Engineer: This site on Turneriella parva acylphosphatase is mostly β-strand, mixing backbone groups and small hydrophobic patches with polar and charged side chains. How can a nanobody satisfy them together?

The target is: MALKRRRYLISGRVQGVGYRQFACDTARLMKIAGWVRNLPTGEVEAEAQADEVTLQAYEAKLQKGPALARVQQVAIQDLPVNPSENKAFEIRR

The starting nanobody is: QVQLVESGGGLVQAGGSLRLSCAVSGRNLSDYAVGWFRQAPGKEREFVAGILWSKGFTYVADSAKGRFTISRDNAKNSVYLQMDSLKPEDTALYYCAALRPRRGFKVNTASNYDYWGQGTQVTVSS

Computed backbone of the complex, before any changes:
């Protein structure tokens, strides 16, 4: 199955509610490569690389978020695949 | 309910620059995405650049990276596409489009956009 890479900008009440840990744990269970971080402006930003079916499932989780989050929007951008990506999903500074 | 008016197209020599403008009216744009798409004759409409209005976060297609810059002016409710180092393959009808707020959306997919302008022609001569 062909790999895809996407960037996500997640808006709403998404910082200070365990969102990054939720996104990272979910990605690791799904074997998704990428990263997540908080932005200074209050959003969460992430990148993920996996097949289309896996990314669709991940996106549904991102839209729900953890219990304390209030996700307003998830903006999605298709990106070029990084063929040398081999790191586990991580939380970035 | 959202209206988009493009301007700034024209004829320009290869290597030249143009600045396209998109005046947006009809609604508060807080959570809207605004994008530029282009369509050359015989081709499908393709994404050029986009901006998330309230956050100012920008997206640029690989074909335009390093040459085109998208920006907004909140006071004028306008989005701009600065196009530098123009090439003949940039010749197309350029559309401004807006994507109404929703929980999830792709910024670089034309079918996600709800409102479209009439387009402004850009022609790059060699």

Analyst: The structures and binding effects here are computed, not measured. Numbering is sequential along each chain, with no antibody scheme. Initially, the binder's CDR3 pairs with the target strand at Val74 and Ile76, while CDR2 meets target Leu9, Glu43 and Gln77.

Engineer: What does D31L do in CDR1?

Analyst: Predicted binding is essentially unchanged. Leucine rests against target Gln73, as aspartate does, and adds a backbone hydrogen bond to it, without evident benefit. Asp31 stays.

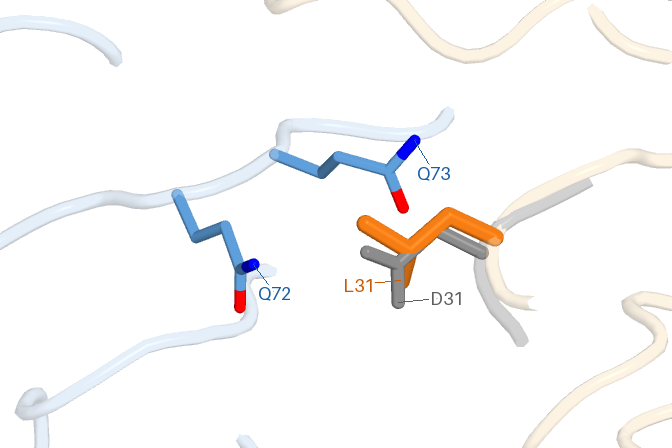
D31L near target Gln72 and Gln73, with the old side chain gray, the new one orange and target residues blue. In every panel, a dashed line is a polar contact in that particular model; the text counts only contacts that most of the models share.

Engineer: And F105L, in CDR3?

Analyst: Predicted affinity is much lower. Binder Phe105 lies against target Gln73 and Ala75 while its backbone bonds to Val74 and Ile76. Leucine yields no reliable pose, so perhaps the broad ring helps seat this pairing.

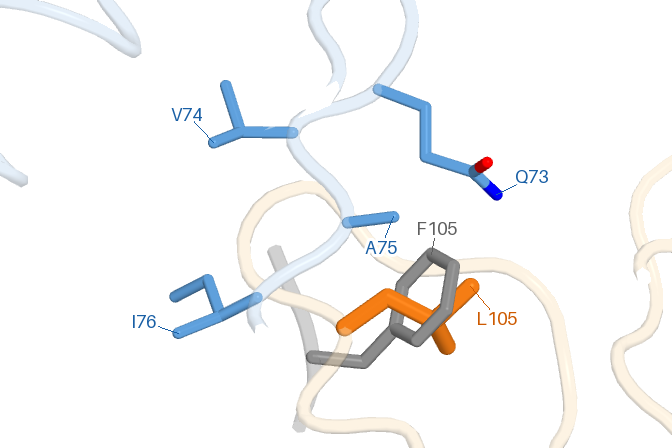
F105L beside target Gln73 through Ile76.

Engineer: What about D31S?

Analyst: Predicted binding stays about level. The smaller serine only grazes target Gln73, so this CDR1 contact seems to matter little. Asp31 again stays.

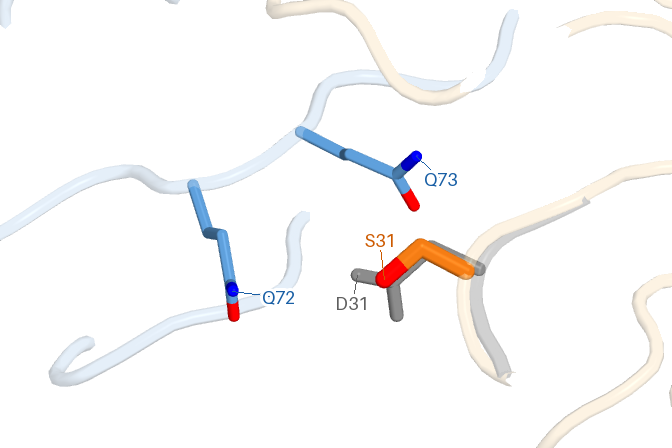
D31S near target Gln72 and Gln73.

Engineer: How does F105N fare?

Analyst: The design is far less likely to bind, by the model, and its placement is uncertain. A small polar amide is probably a poor replacement for the ring covering target Ala75.

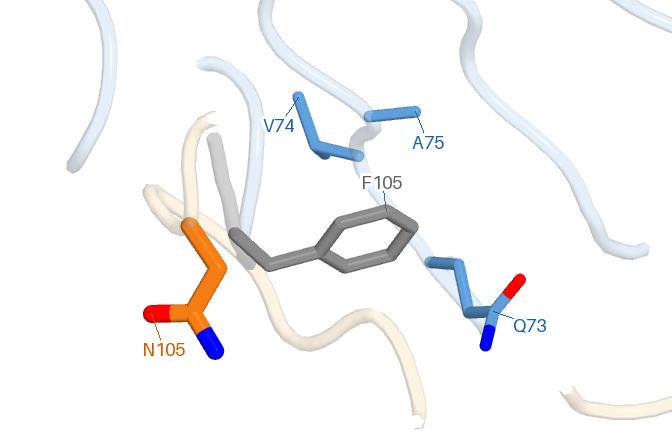
F105N overlaid on the earlier pose, with target Gln73, Val74 and Ala75.

Engineer: What happens with F57G in CDR2?

Analyst: Predicted binding is reduced, and no dependable pose emerges. Glycine removes the ring that sits on target Leu9, presumably sacrificing a hydrophobic contact.

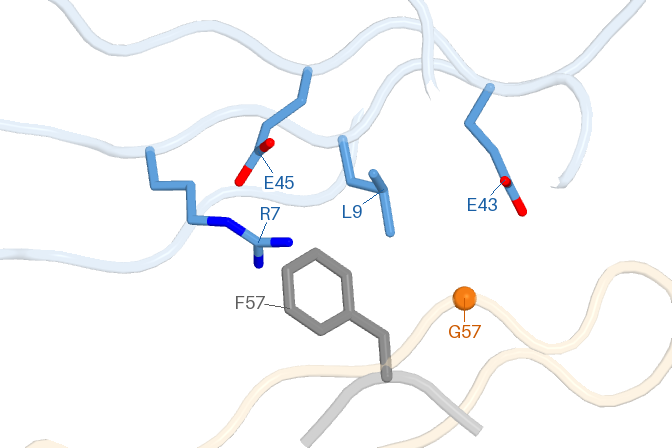
F57G near target Arg7, Leu9, Glu43 and Glu45.

Engineer: And V107R in CDR3?

Analyst: Predicted affinity falls sharply. Binder Val107 bonds backbone to backbone with target Ile76 and leans on Gln77. Arginine leaves the pose unresolved; a long, charged chain may fit badly where compact, strand-favoring valine sits.

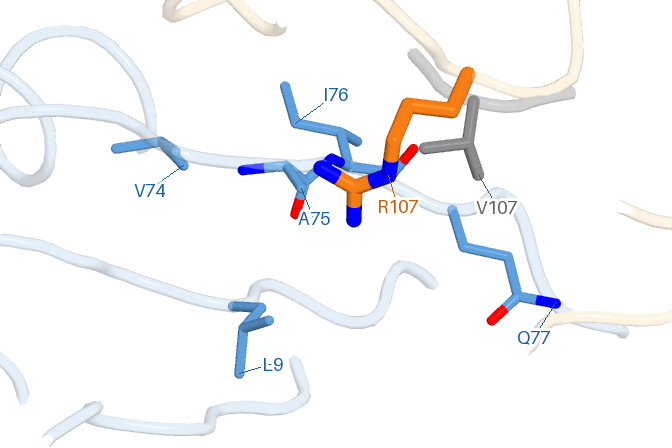
V107R overlaid on the earlier pose, with target Leu9 and Val74 through Gln77.

Engineer: What does F57S give?

Analyst: Lower predicted affinity, with no trustworthy pose. Like glycine, serine probably cannot cover target Leu9. The starting nanobody remains the best design so far.

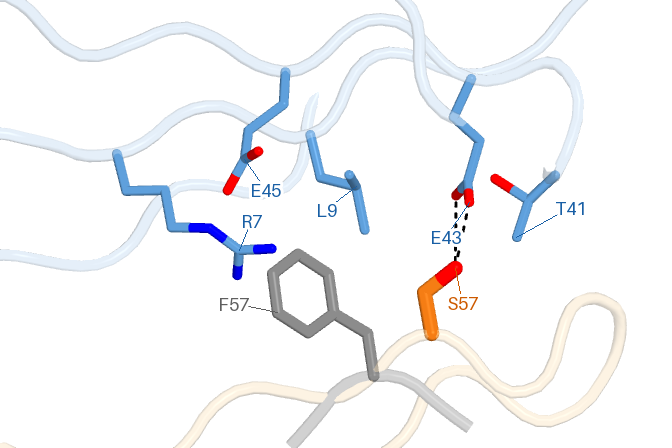
F57S near target Arg7, Leu9, Thr41, Glu43 and Glu45.

Engineer: How about G104T in CDR3?

Analyst: Predicted binding is greatly improved. Glycine hardly reaches target Gln63 and Val74, whereas threonine hydrogen-bonds to Gln63 and nestles against it and Ile76. Its hydroxyl and methyl groups appear to suit this partly polar, partly hydrophobic spot. This becomes the best design so far.

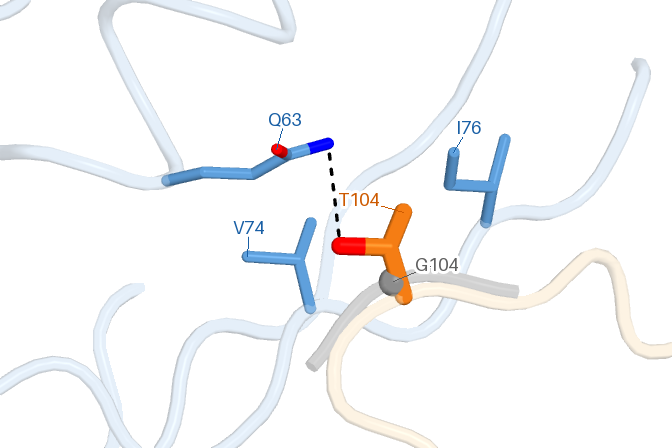
G104T with target Gln63, Val74 and Ile76.

Engineer: With that in place, what does K55R do in CDR2?

Analyst: It leaves predicted binding about the same. Lysine forms a salt bridge with target Glu43, while arginine here only brushes Ser11. The contacts do not explain why losing the bridge costs nothing apparent. Lys55 stays.

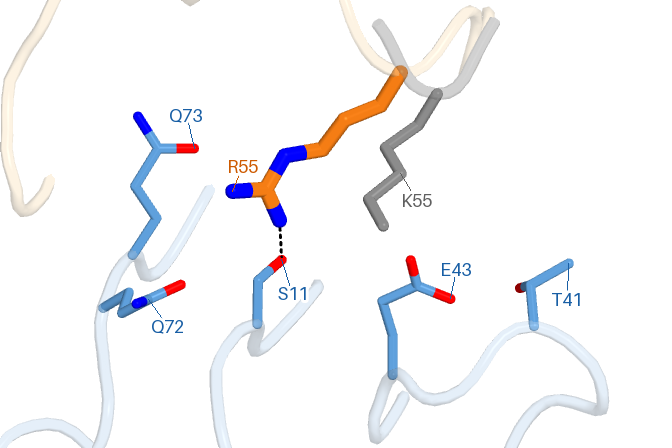
K55R near target Ser11, Thr41, Glu43, Gln72 and Gln73.

Engineer: And Y59F, also in CDR2?

Analyst: Predicted affinity is higher. The ring keeps its contact with target Gln77 and now touches Leu9, while binder Val60 gains a backbone hydrogen bond to Gln77. Dropping the hydroxyl may let the ring settle better. Phe59 joins Thr104 in the best design so far.

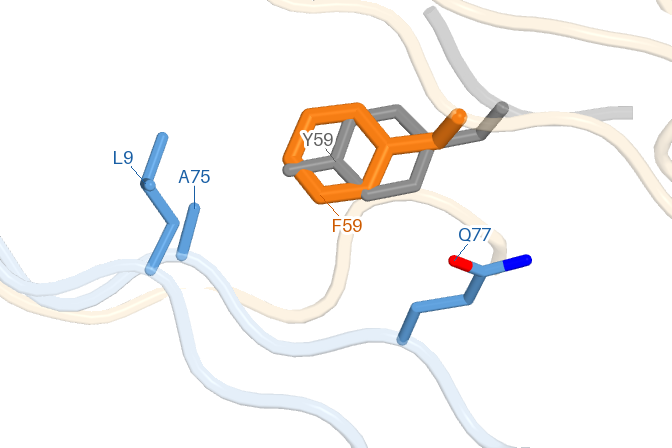
Y59F with target Leu9, Ala75 and Gln77.

Engineer: What does F105L do on this background?

Analyst: Predicted binding is reduced. This time leucine keeps the strand pairing and the contacts with target Gln73 and Ala75. Nearby, binder Arg103 gains hydrogen bonding to target Gln63, but Thr104 stops packing against Gln63 and Lys106 loses its salt bridge to target Asp78. The ring may help position its neighbors, and it stays.

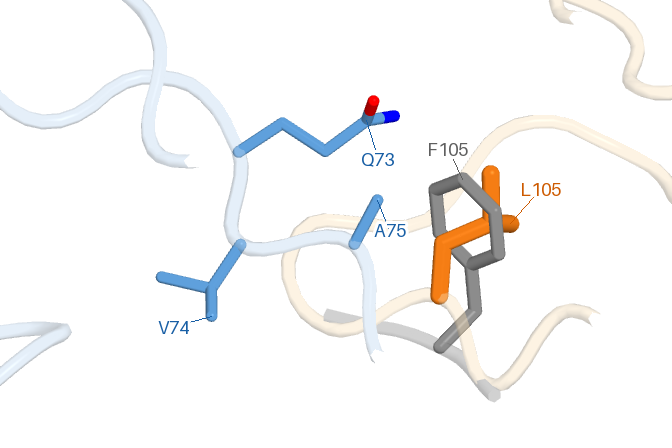
F105L with target Gln73, Val74 and Ala75.

Engineer: What about L52M in CDR2?

Analyst: There is no clear change in predicted binding. Leucine skims target Leu9, and methionine skims Leu9 and Gln73, while binder Phe105 loses its Gln73 contact. The position looks peripheral, and Leu52 is kept.

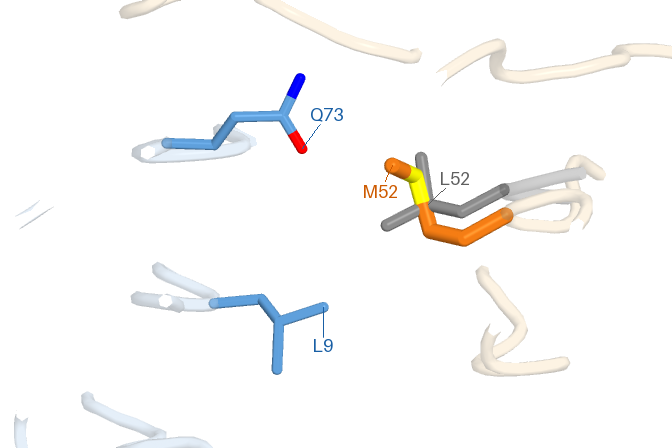
L52M near target Leu9 and Gln73.

Engineer: And K55R together with F57Y?

Analyst: The design is more likely to bind, by the model. Binder Arg55 keeps lysine's salt bridge to target Glu43 and adds a hydrogen bond to Ser11. Binder Tyr57 still covers target Leu9 and Leu39, and now hydrogen-bonds to Arg7 and Glu45, as suits a hydrophobic patch with a charged rim. K55R alone is neutral on the earlier background, which hints at tyrosine, but F57Y is never isolated. Both enter the best design so far.

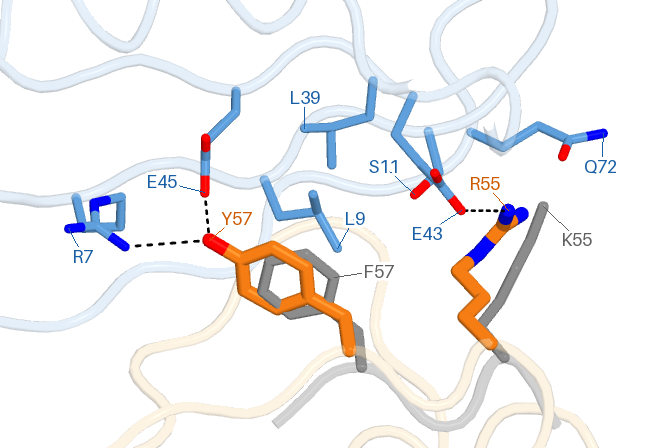
K55R and F57Y with target Arg7, Leu9, Ser11, Leu39, Glu43 and Glu45.

Engineer: What about R55K with R103W in CDR3?

Analyst: Predicted affinity is lower. Lysine gives up the bond to target Ser11 and scarcely meets Glu43. Tryptophan rests on target Gln72 and keeps the Val74 pairing, but loses arginine's hydrogen bonds to the backbone of Gln63 and Val71. Binder Tyr57 also loses its bond to target Arg7. Either substitution could be responsible, and neither is kept.

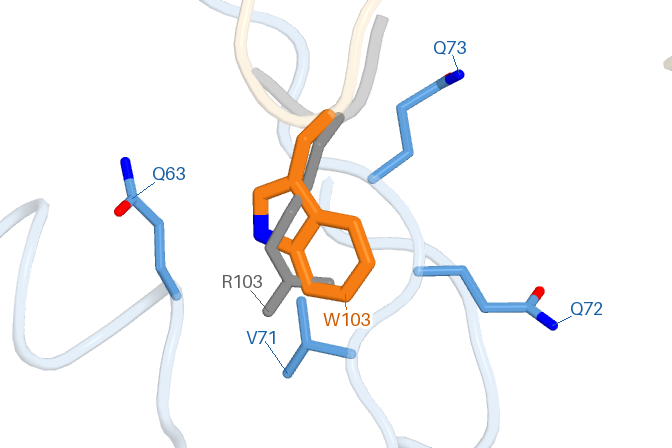
R103W with target Gln63, Val71, Gln72 and Gln73.

Engineer: How does F59I fare?

Analyst: The design is much less likely to bind, by the model. Isoleucine still touches target Gln77, but the hydrogen bonds from binder Val60 to Gln77 and from binder Tyr57 to target Arg7 disappear. A flat ring may support this stretch better than a branched chain, so Phe59 remains.

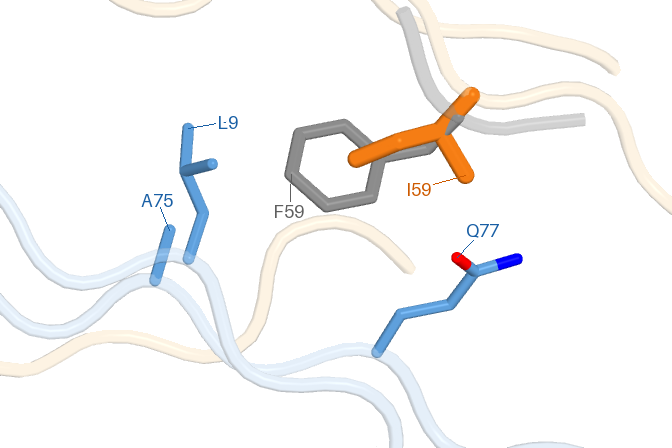
F59I with target Leu9, Ala75 and Gln77.

Engineer: And L52V with R103K?

Analyst: Together they reduce predicted binding. Valine trades a faint touch on target Leu9 for one on Gln73. Lysine lies against target Val71 and keeps the Val74 pairing, but lacks arginine's bonds to the Gln63 and Val71 backbone. Binder Tyr57 again loses target Arg7. Charge alone may not replace arginine's branched array of donors, though the substitutions cannot be separated. Both are dropped.

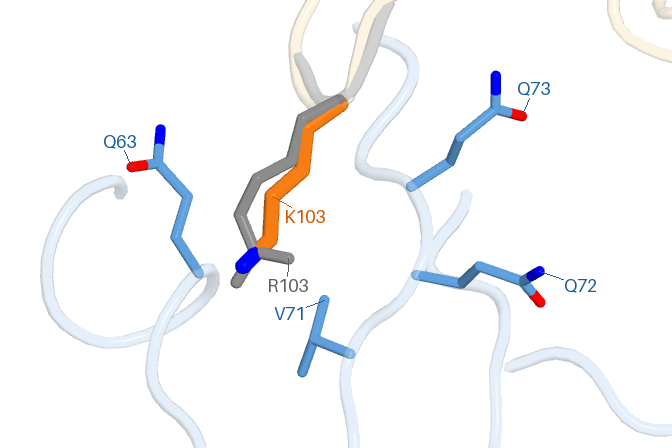
R103K with target Gln63, Val71, Gln72 and Gln73.

Engineer: What does F105Y with K106R do in CDR3?

Analyst: Predicted affinity is lower. Tyrosine keeps the strand pairing and the contact with target Ala75, but its hydroxyl gains no bond. Arginine swaps lysine's salt bridge with target Asp78 for one with Glu52, staying against Ile76 and near the like-charged Arg6. The swap may be costly, but neither substitution is isolated, and neither is retained.

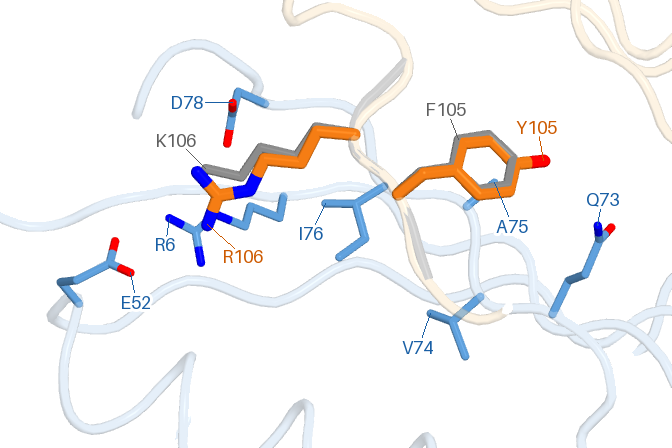
F105Y and K106R with target Arg6, Glu52, Gln73 through Ile76, and Asp78.

Engineer: Which design is best overall?

Analyst: The one carrying K55R, F57Y, Y59F and G104T. Its predicted binding is greatly improved over the start, and its interface is modelled with confidence.

Its sequence is: QVQLVESGGGLVQAGGSLRLSCAVSGRNLSDYAVGWFRQAPGKEREFVAGILWSRGYTFVADSAKGRFTISRDNAKNSVYLQMDSLKPEDTALYYCAALRPRRTFKVNTASNYDYWGQGTQVTVSS

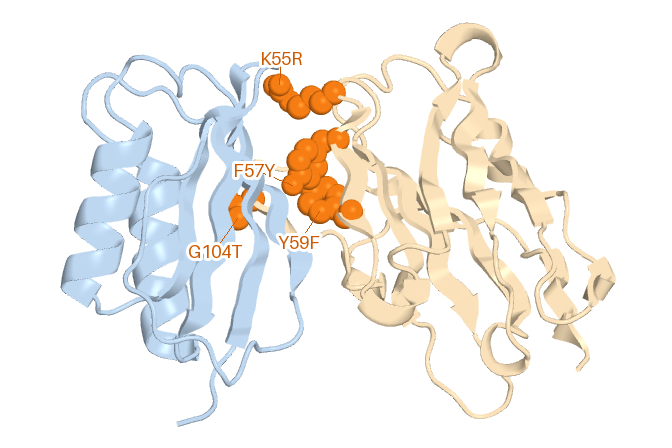
The final complex, with the target pale blue, the binder pale orange and side chains that differ from the start as orange spheres.

Engineer: So what does this target want from a binder?

Analyst: The predictions favor a CDR3 strand paired with target Val74 and Ile76. Along it, they favor binder Arg103 reaching the target backbone, a small hydrogen-bonding Thr104 at target Gln63, the Phe105 ring over target Ala75, Lys106 near target Asp78 and a compact Val107.

In CDR2, they favor aromatic rings: binder Tyr57 over target Leu9 and Leu39 with its hydroxyl at the charged rim, and Phe59 against target Gln77. Binder Arg55 accompanies them, bridging to target Glu43. Binder positions 31 and 52 appear tolerant of the single substitutions tried. The predictions argue against small residues at 57, isoleucine at 59, leucine or asparagine at 105, and arginine at 107.